Editing an antibody Fv against a DinB-like protein

The target is a DinB-like domain-containing protein from Bacillales.

Target sequence: MDRKDIFLEQLLACHNENNWFVSLQSALDGLTEEQASWKDTDATNSIWEIVNHLIFWNDRILKRFYGFAAQEQIKNNDDTFQNIRNLDWHATVAQIDTIMEKWQTALHNCDETKLALSQSAETEETWTSVLLNFTIHNAYHIGQVISIRKQQGSWEREHGVH

Starting Fv, numbered sequentially along each chain: VH: QVQLVQSGAEVKKPGSSVKVSCKASGYTFTYYYIHWVRQAPGQGLEWMGEIDPKDGKTDYNQRFKGRVTITADESTSTAYMELSSLRSEDTAVYYCARNRRATGIPFDIWGQGTLVTVSS VL: DIVMTQTPLSLSVTPGQPASISCRSSQSLLSEYGFFQLHWYLQKPGQSPQLLIYEAFFRASGVPDRFSGSGSGTDFTLKISRVEAEDVGVYYCMQSLQSPYTFGQGTKLEIK

Predicted complex (target, then binder):
Amino acid sequence: MDRKDIFLEQLLACHNENNWFVSLQSALDGLTEEQASWKDTDATNSIWEIVNHLIFWNDRILKRFYGFAAQEQIKNNDDTFQNIRNLDWHATVAQIDTIMEKWQTALHNCDETKLALSQSAETEETWTSVLLNFTIHNAYHIGQVISIRKQQGSWEREHGVH
Amino acid sequence: QVQLVQSGAEVKKPGSSVKVSCKASGYTFTYYYIHWVRQAPGQGLEWMGEIDPKDGKTDYNQRFKGRVTITADESTSTAYMELSSLRSEDTAVYYCARNRRATGIPFDIWGQGTLVTVSS
Amino acid sequence: DIVMTQTPLSLSVTPGQPASISCRSSQSLLSEYGFFQLHWYLQKPGQSPQLLIYEAFFRASGVPDRFSGSGSGTDFTLKISRVEAEDVGVYYCMQSLQSPYTFGQGTKLEIK
């Protein structure tokens, strides 16, 4: 099994193919805009904010993968949770779903040797290392989404693996 | 299932108007723009314009300005394209297609097409 | 208006062989917030167009992986790694960067 096949399986597990945990598609299924905006306290993130954060990182890394110019440095990680583009909930869900589909194409089409290369001339971090970390990052936040749904009472057992 | 179903073929005389309907089903009508594209016999595709069904705002190809009117009825999930002052060169198949807001995936679903024949 | 130029205008391919179609735009199709606004459609005989590739690189749902897109700026390519009989039809590129949306002239693909 090639490295890209491994990462493709991890991306699918995070996107729309339930495996050892529920995918993001299953985790977001049936959520209303009110439920997505819900916060337990002001110190916590809503599901919507978590999805904005996933959009930010999955889109940013995908653009680097295709060789687009270096993006501006992030001054504050908290800004990645904000709805900068002012999208409604439906559009937000559509955006992350589309970004995840783009990643599937990106890995299907890339040369296996790309994954051993550094992501830029200025770093030792390989694409293998980047993909390892960001797929785990996706799974981490899907877990948060499920936890919030259980806390707010919008999660039902038939949605996925218990 | 997601689909766009168009009204049937029409035969029109020069100088008249035609109104083609495009009924959407299987998805939330106001989440997608509706576009109109035509294809003359044996020719390529030509974009005519679009409508945002949520607020009724339109954008027309300047080539058709003054002759094309695109409307949408949210209550019936139906878009309409009306082309006035018909000429023989307006003989074409007219397609509707949808374009999702915010995703950049244009025309993932097309209607079956409506043949409009303009003859004297 | 952005002019879209396809080459070749027709193509005859032996089954199982690769095919390549080029599309050139009169200006860059890179959007401020997205990828290249260049899309590929197939119109099979007697059918409506169907989306194959969006934003230069990405396969639409249900499209076989023998179809791939590449390019940058103003030069884009659709490749079919192994042509099958069901691939017969006319291929169009289209830009959605700015109104009016414009299509290439089409490339007719036939089987030898």

All structures and changes in binding described here are predictions, not measurements.

1. Q: VL Leu30 rests on target Phe68, VL Phe57 on target Tyr66, and VL Phe58 on target Tyr66, Lys102 and Thr105. What do VL L30Y, F57M and F58L do together?

A: Predicted affinity falls far below that of the starting design, which remains the current lead. The variant has no reliable bound structure. Removing two rings from beside target Tyr66 may cost aromatic packing, but no edit can be singled out.

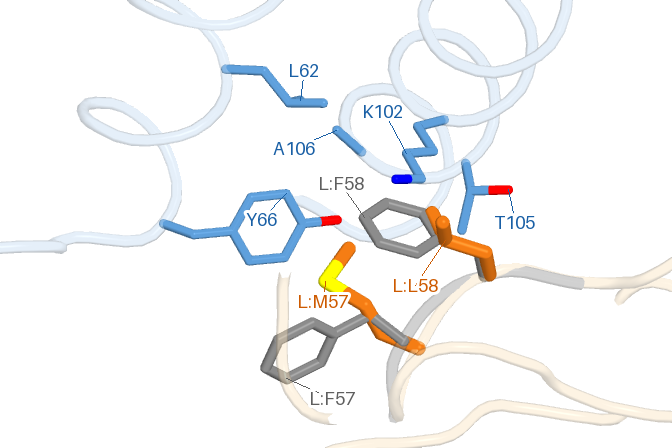
VL F58L and F57M are overlaid on the earlier pose near target Tyr66, Lys102 and Thr105, with old side chains gray, new ones orange and target residues blue. The close-ups each come from a single predicted structure, whose polar contacts are dashed; the text goes by what most predictions agree on, which may be fewer bonds.

2. Q: VH Tyr31 touches target His90, VL Phe35 sits among target Leu62, Lys63, Tyr66 and Phe68, and VL Phe58 meets target Tyr66, Lys102 and Thr105. What happens with VH Y31N plus VL F35V and F58Y?

A: The modelled interaction gets much weaker, and the edits are dropped. The Fv cannot be placed with confidence. Valine may be too short to fill the space VL Phe35 occupies, though either other edit could contribute.

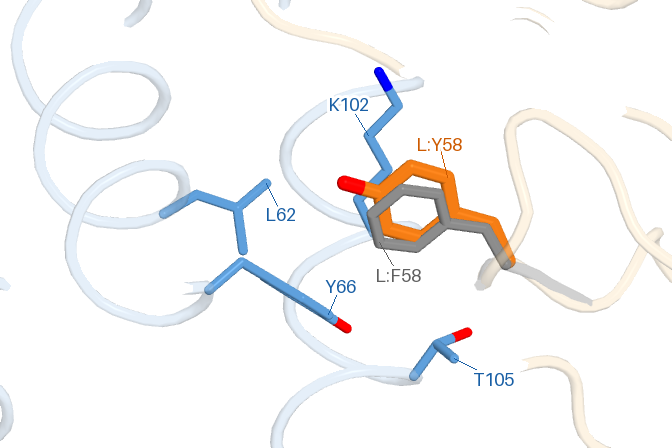
VL F58Y is overlaid on the earlier pose beside target Leu62, Tyr66, Lys102 and Thr105.

3. Q: VL Glu55 forms a salt bridge with target Lys102, VL Phe58 lies against target Tyr66, Lys102 and Thr105, and VL Arg59 hydrogen-bonds to target Asn109. How do VL E55W, F58W and R59Y fare?

A: Predicted affinity falls sharply, so the current lead stands. No dependable pose emerges. Tryptophan cannot replace the charge pairing with target Lys102, and the added rings may crowd the loop.

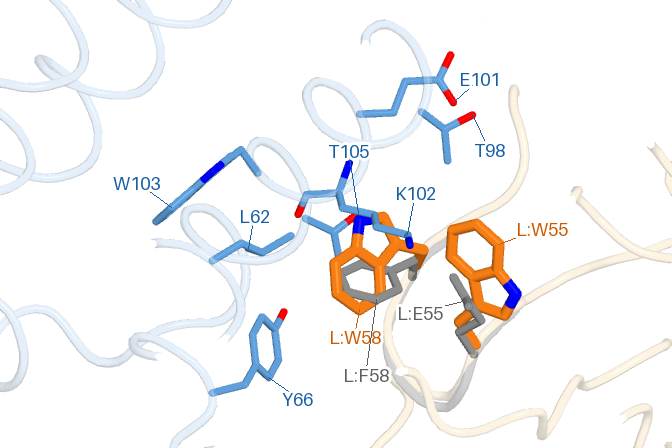
VL F58W and E55W are laid onto the earlier pose near target Tyr66, Glu101 and Lys102.

4. Q: VL Tyr33 has a backbone hydrogen bond with target Lys63. What does VL Y33I do alone?

A: It makes the modelled interaction far weaker and is discarded. The new contacts are uncertain. A backbone bond needs no particular side chain, but isoleucine branches close to the backbone and may distort the loop that presents it.

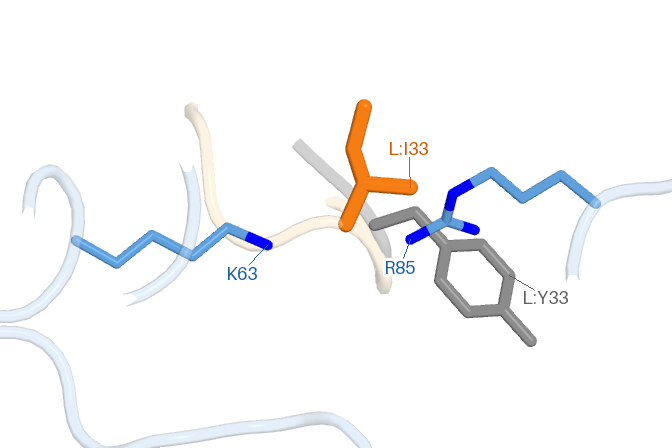
VL Y33I is shown with target Lys63 and Arg85.

5. Q: VH Tyr31 lies on target His90, VH Thr103 on target Ala94, and VL Phe57 on target Tyr66. What follows from VH Y31R and T103S with VL F57M?

A: There is a large fall in predicted affinity, and the starting design stays. No convincing complex is found. Arginine may be a poor neighbour for target His90, and serine lacks threonine's methyl group for packing, but these effects cannot be separated.

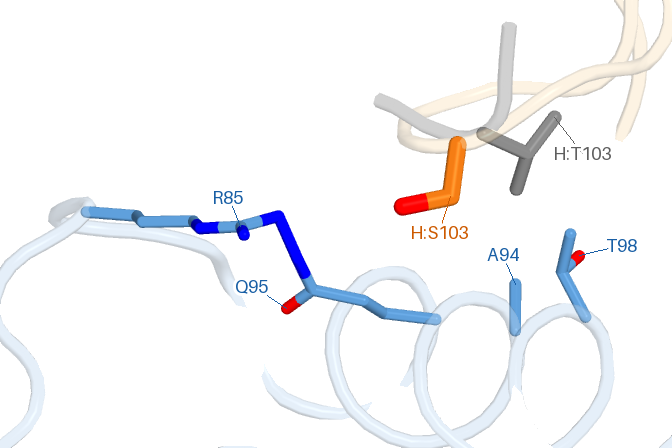
VH T103S appears with target Arg85, Ala94, Gln95 and Thr98.

6. Q: VL Arg59 hydrogen-bonds to target Asn109. What is the effect of VL R59L by itself?

A: Predicted affinity rises, and this variant becomes the current lead. Leucine loses the hydrogen bond and only grazes target Thr105, so the contacts do not explain the gain. Shedding a flexible, positive side chain near the helix bearing target Lys102 may help.

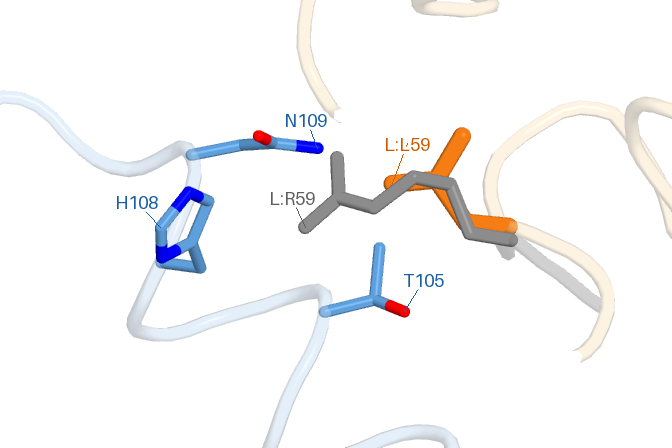
VL R59L is shown beside target Thr105, His108 and Asn109.

7. Q: In the current lead, VH Tyr31 touches and hydrogen-bonds to target His90, VH Ala102 meets target Leu87, and VL Phe35 contacts target Leu62, Lys63, Tyr66, Phe68 and Lys102. What do VH Y31D and A102G with VL F35Y bring?

A: The modelled interaction gets stronger, and all three edits carry forward. VH Asp31 keeps both interactions with target His90, and VH Gly102 makes a backbone hydrogen bond with target Arg85. VL Tyr35 hydrogen-bonds to target Asp59 while lying against target Lys63, Phe68 and Lys102. The new polar contacts may together outweigh the lost packing of VL Leu30 and Phe36 against target Phe68.

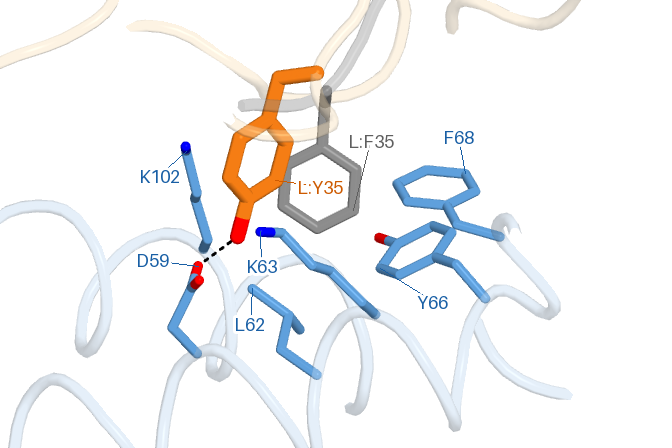
VL F35Y appears among target Asp59, Lys63, Phe68 and Lys102.

8. Q: VH Gly102 bonds through its backbone to target Arg85, VL Tyr54 touches target Thr98 and Lys102, and VL Phe58 meets target Tyr66, Lys102 and Thr105. How does the design respond to VH G102K with VL Y54E and F58Q?

A: Predicted affinity falls steeply, and none is kept. The binding pose is unresolved. Lysine may be repelled by target Arg85, while the VL edits remove rings that probably shelter the hydrocarbon stem of target Lys102.

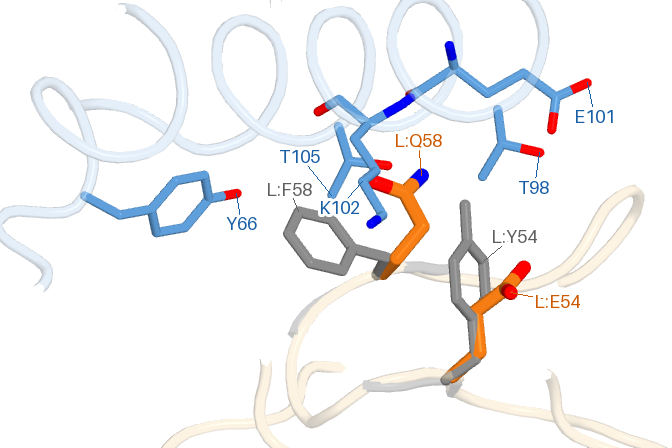
VL F58Q and Y54E are superimposed on the earlier pose near target Tyr66, Thr98, Lys102 and Thr105.

9. Q: VH Asp31 hydrogen-bonds to target His90, VH Gly102 to target Arg85, and VL Tyr35 to target Asp59. What comes of VH D31L and G102A with VL Y35G?

A: A much weaker modelled interaction leaves the current lead unchanged. There is no trustworthy pose to inspect. Alanine at VH 102 is present in earlier leads, so suspicion falls more on losing the VL Tyr35 side chain and the VH Asp31 carboxylate.

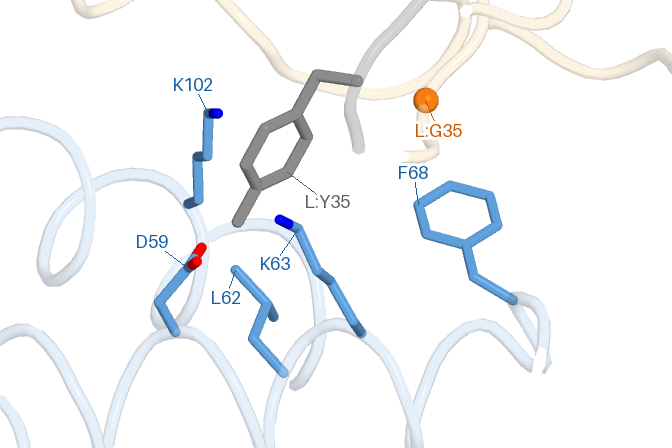
VL Y35G is shown with target Asp59, Lys63, Phe68 and Lys102.

10. Q: VH Gly102 bonds to target Arg85, VH Thr103 touches target Ala94, and VL Glu55 pairs with target Lys102. What about VH G102S and T103F with VL E55D?

A: Predicted affinity holds about level, and the edits are not adopted. VH Ser102 touches target Ala91, and VL Asp55 retains the salt bridge. VH Phe103 spreads over target Leu87, Ala91, Ala94 and Gln95, with a backbone hydrogen bond to target Thr98, while VH Arg100 gains hydrogen bonds and a salt bridge to target Asp97. Losses may cancel these gains: the VH Asp31 bond to target His90, the VH Lys54 bridge to target Asp88, and the VH Ile105 contact with target Thr98.

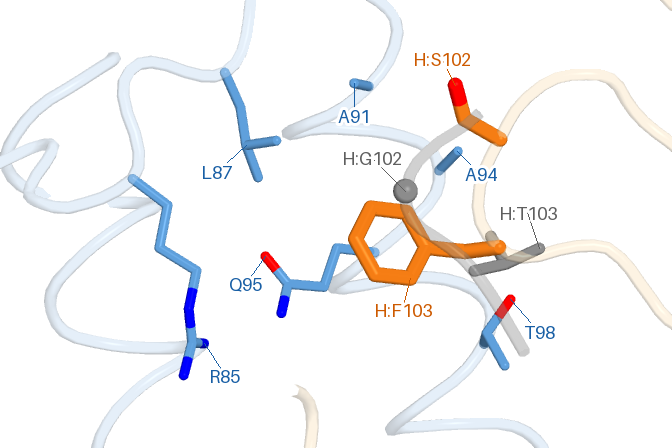
VH T103F and G102S appear with target Arg85, Leu87, Ala91, Ala94 and Thr98.

11. Q: VL Tyr35 hydrogen-bonds to target Asp59 and lies against target Lys63, Phe68 and Lys102. What does VL Y35L do?

A: The modelled interaction weakens greatly, so tyrosine stays. No settled pose is found. Leucine offers neither ring nor hydroxyl, which suggests that hydrophobicity alone is not enough here.

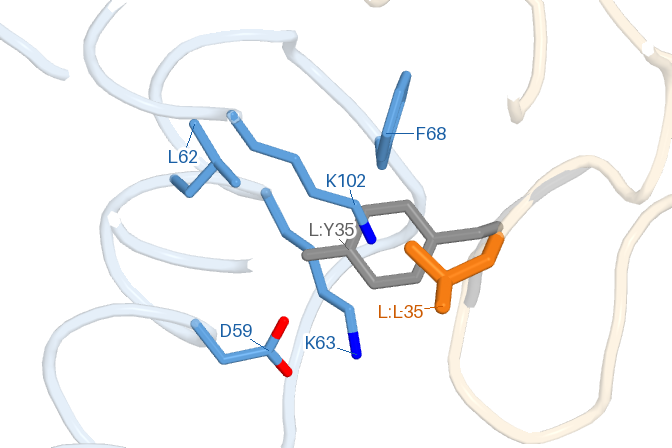
VL Y35L is overlaid on the earlier pose among target Asp59, Lys63, Phe68 and Lys102.

12. Q: VH Gly102 meets target Arg85 through a backbone hydrogen bond. How does VH G102I fare?

A: Predicted affinity falls a long way, and glycine is retained. Isoleucine trades the bond for packing against target Leu87. VL Leu59 settles onto target Thr105, but VH Thr103 leaves target Ala94 and VL Tyr54 leaves target Thr98. A bulky, branched residue probably shifts a loop that accommodates glycine, alanine or serine.

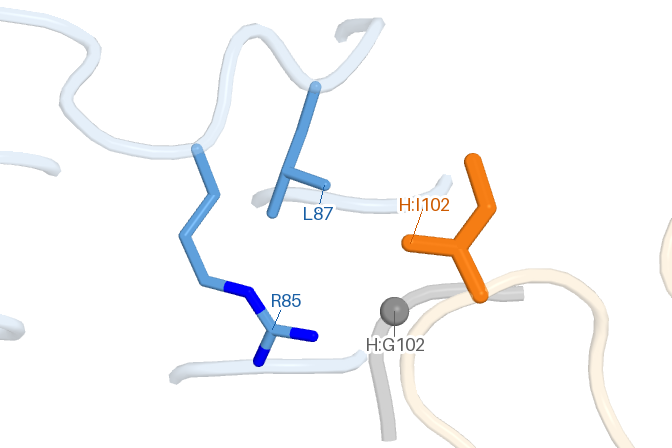
VH G102I is shown beside target Arg85 and Leu87.

13. Q: VH Ile105 touches target Thr98, VL Phe57 meets target Tyr66 and Phe68, and VL Leu59 brushes target Thr105. What happens with VH I105W plus VL F57Y and L59M?

A: The modelled interaction is about as strong as before, and the current lead stays. VH Trp105 covers target Ala94 and Thr98, VL Tyr57 keeps the same partners, and VL Met59 adds packing and a backbone hydrogen bond with target Thr105. VL Phe36 also regains target Phe68. However, VH Lys54 parts from target Asp88 and VH Thr103 from target Ala94, perhaps evening the balance.

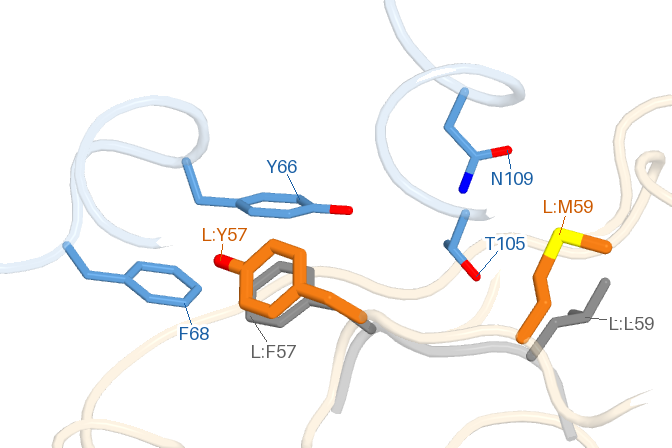
VL F57Y and L59M appear with target Tyr66, Phe68, Thr105 and Asn109.

14. Q: VH Asn99 has no lasting target contact, VL Phe57 lies on target Tyr66 and Phe68, and VL Leu59 grazes target Thr105. What do VH N99S with VL F57V and L59Q do?

A: Predicted affinity rises, making this variant the current lead. VL Gln59 hydrogen-bonds to target Asn109, VL Val57 keeps target Tyr66, and VL Phe36 returns to target Phe68. Glutamine may supply the original arginine's bond without its charge. VH Ser99 makes no consistent contact, though an indirect contribution is possible.

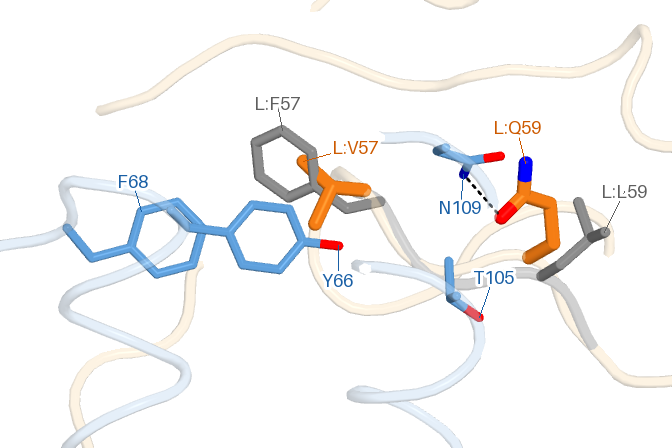
VL F57V and L59Q are shown with target Tyr66, Phe68, Thr105 and Asn109.

15. Q: VL Tyr35 bonds to target Asp59 and rests against target Lys63, Phe68 and Lys102. What follows from VL Y35R?

A: The modelled interaction becomes far weaker, and the edit is dropped. The Fv's placement is uncertain. Arginine could in principle pair with target Asp59, but it lacks the aromatic ring and may be repelled by the two target lysines.

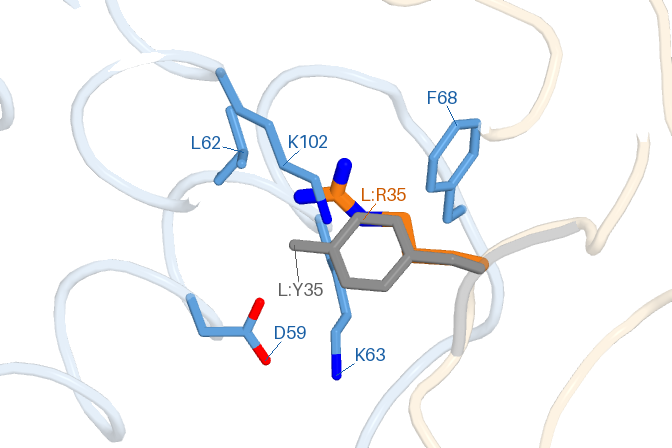
VL Y35R is laid onto the earlier pose near target Asp59, Lys63, Phe68 and Lys102.

16. Q: VL Tyr33 has a backbone bond with target Lys63 and touches target Arg85, while VH Asp52 and VL Ala60 have no regular target partners. How do VH D52N with VL Y33E and A60F fare?

A: Predicted affinity is essentially unchanged, so the current lead remains. VL Glu33 preserves both contacts, suggesting that a ring is optional there. The other edited residues still make no stable contact, and VH Arg101 gains a salt bridge to target Asp88 without evident net benefit.

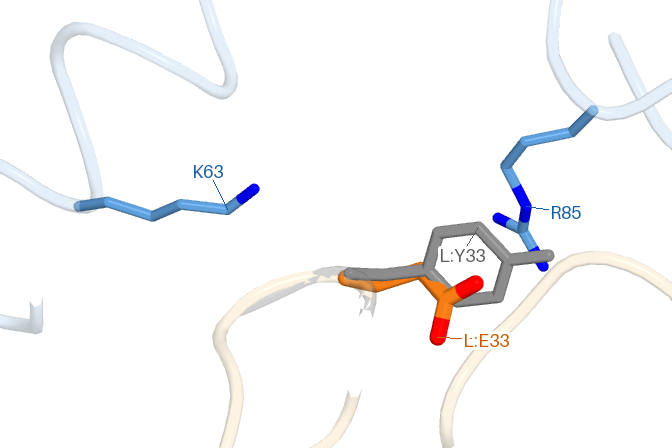
VL Y33E appears beside target Lys63 and Arg85.

The best design overall is variant 14, with predicted affinity far above the start. It carries VH Y31D, N99S and A102G, and VL F35Y, F57V and R59Q.

Final sequence: VH: QVQLVQSGAEVKKPGSSVKVSCKASGYTFTDYYIHWVRQAPGQGLEWMGEIDPKDGKTDYNQRFKGRVTITADESTSTAYMELSSLRSEDTAVYYCARSRRGTGIPFDIWGQGTLVTVSS VL: DIVMTQTPLSLSVTPGQPASISCRSSQSLLSEYGYFQLHWYLQKPGQSPQLLIYEAVFQASGVPDRFSGSGSGTDFTLKISRVEAEDVGVYYCMQSLQSPYTFGQGTKLEIK

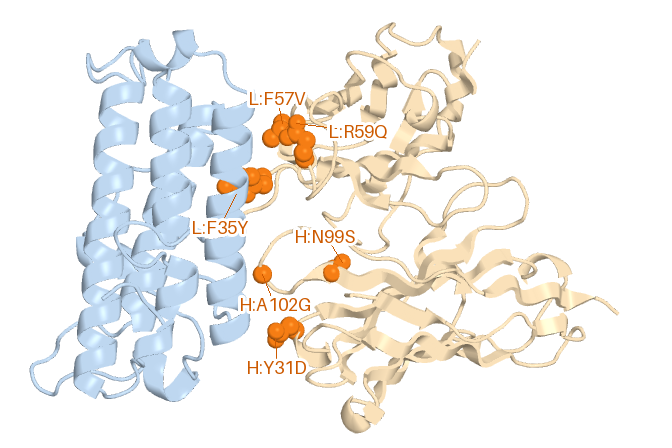
The whole final complex shows the target in pale blue, the binder in pale orange, and side chains that differ from the start as orange spheres.

The predictions favor a binder that combines aromatic packing with well-placed polar groups. At VL 35 they prefer tyrosine, which lies against target Lys63, Phe68 and Lys102 and hydrogen-bonds to target Asp59. Around target Lys102 they support an acid at VL 55 and keeping VL Tyr54 and Phe58, although these positions are edited only in combinations. VL 59 does better with leucine or glutamine than with arginine, and valine can serve at VL 57.

On VH, the favored set is Asp31 at target His90, Lys54 at target Asp88, a small residue at 102, and Thr103 and Ile105 along target Ala94 and Thr98. Variants with larger rings at VH 103 or 105 bring no net predicted gain. The clearest things to avoid are leucine or arginine at VL 35, and isoleucine at VL 33 or VH 102, where branching may disturb backbone contacts.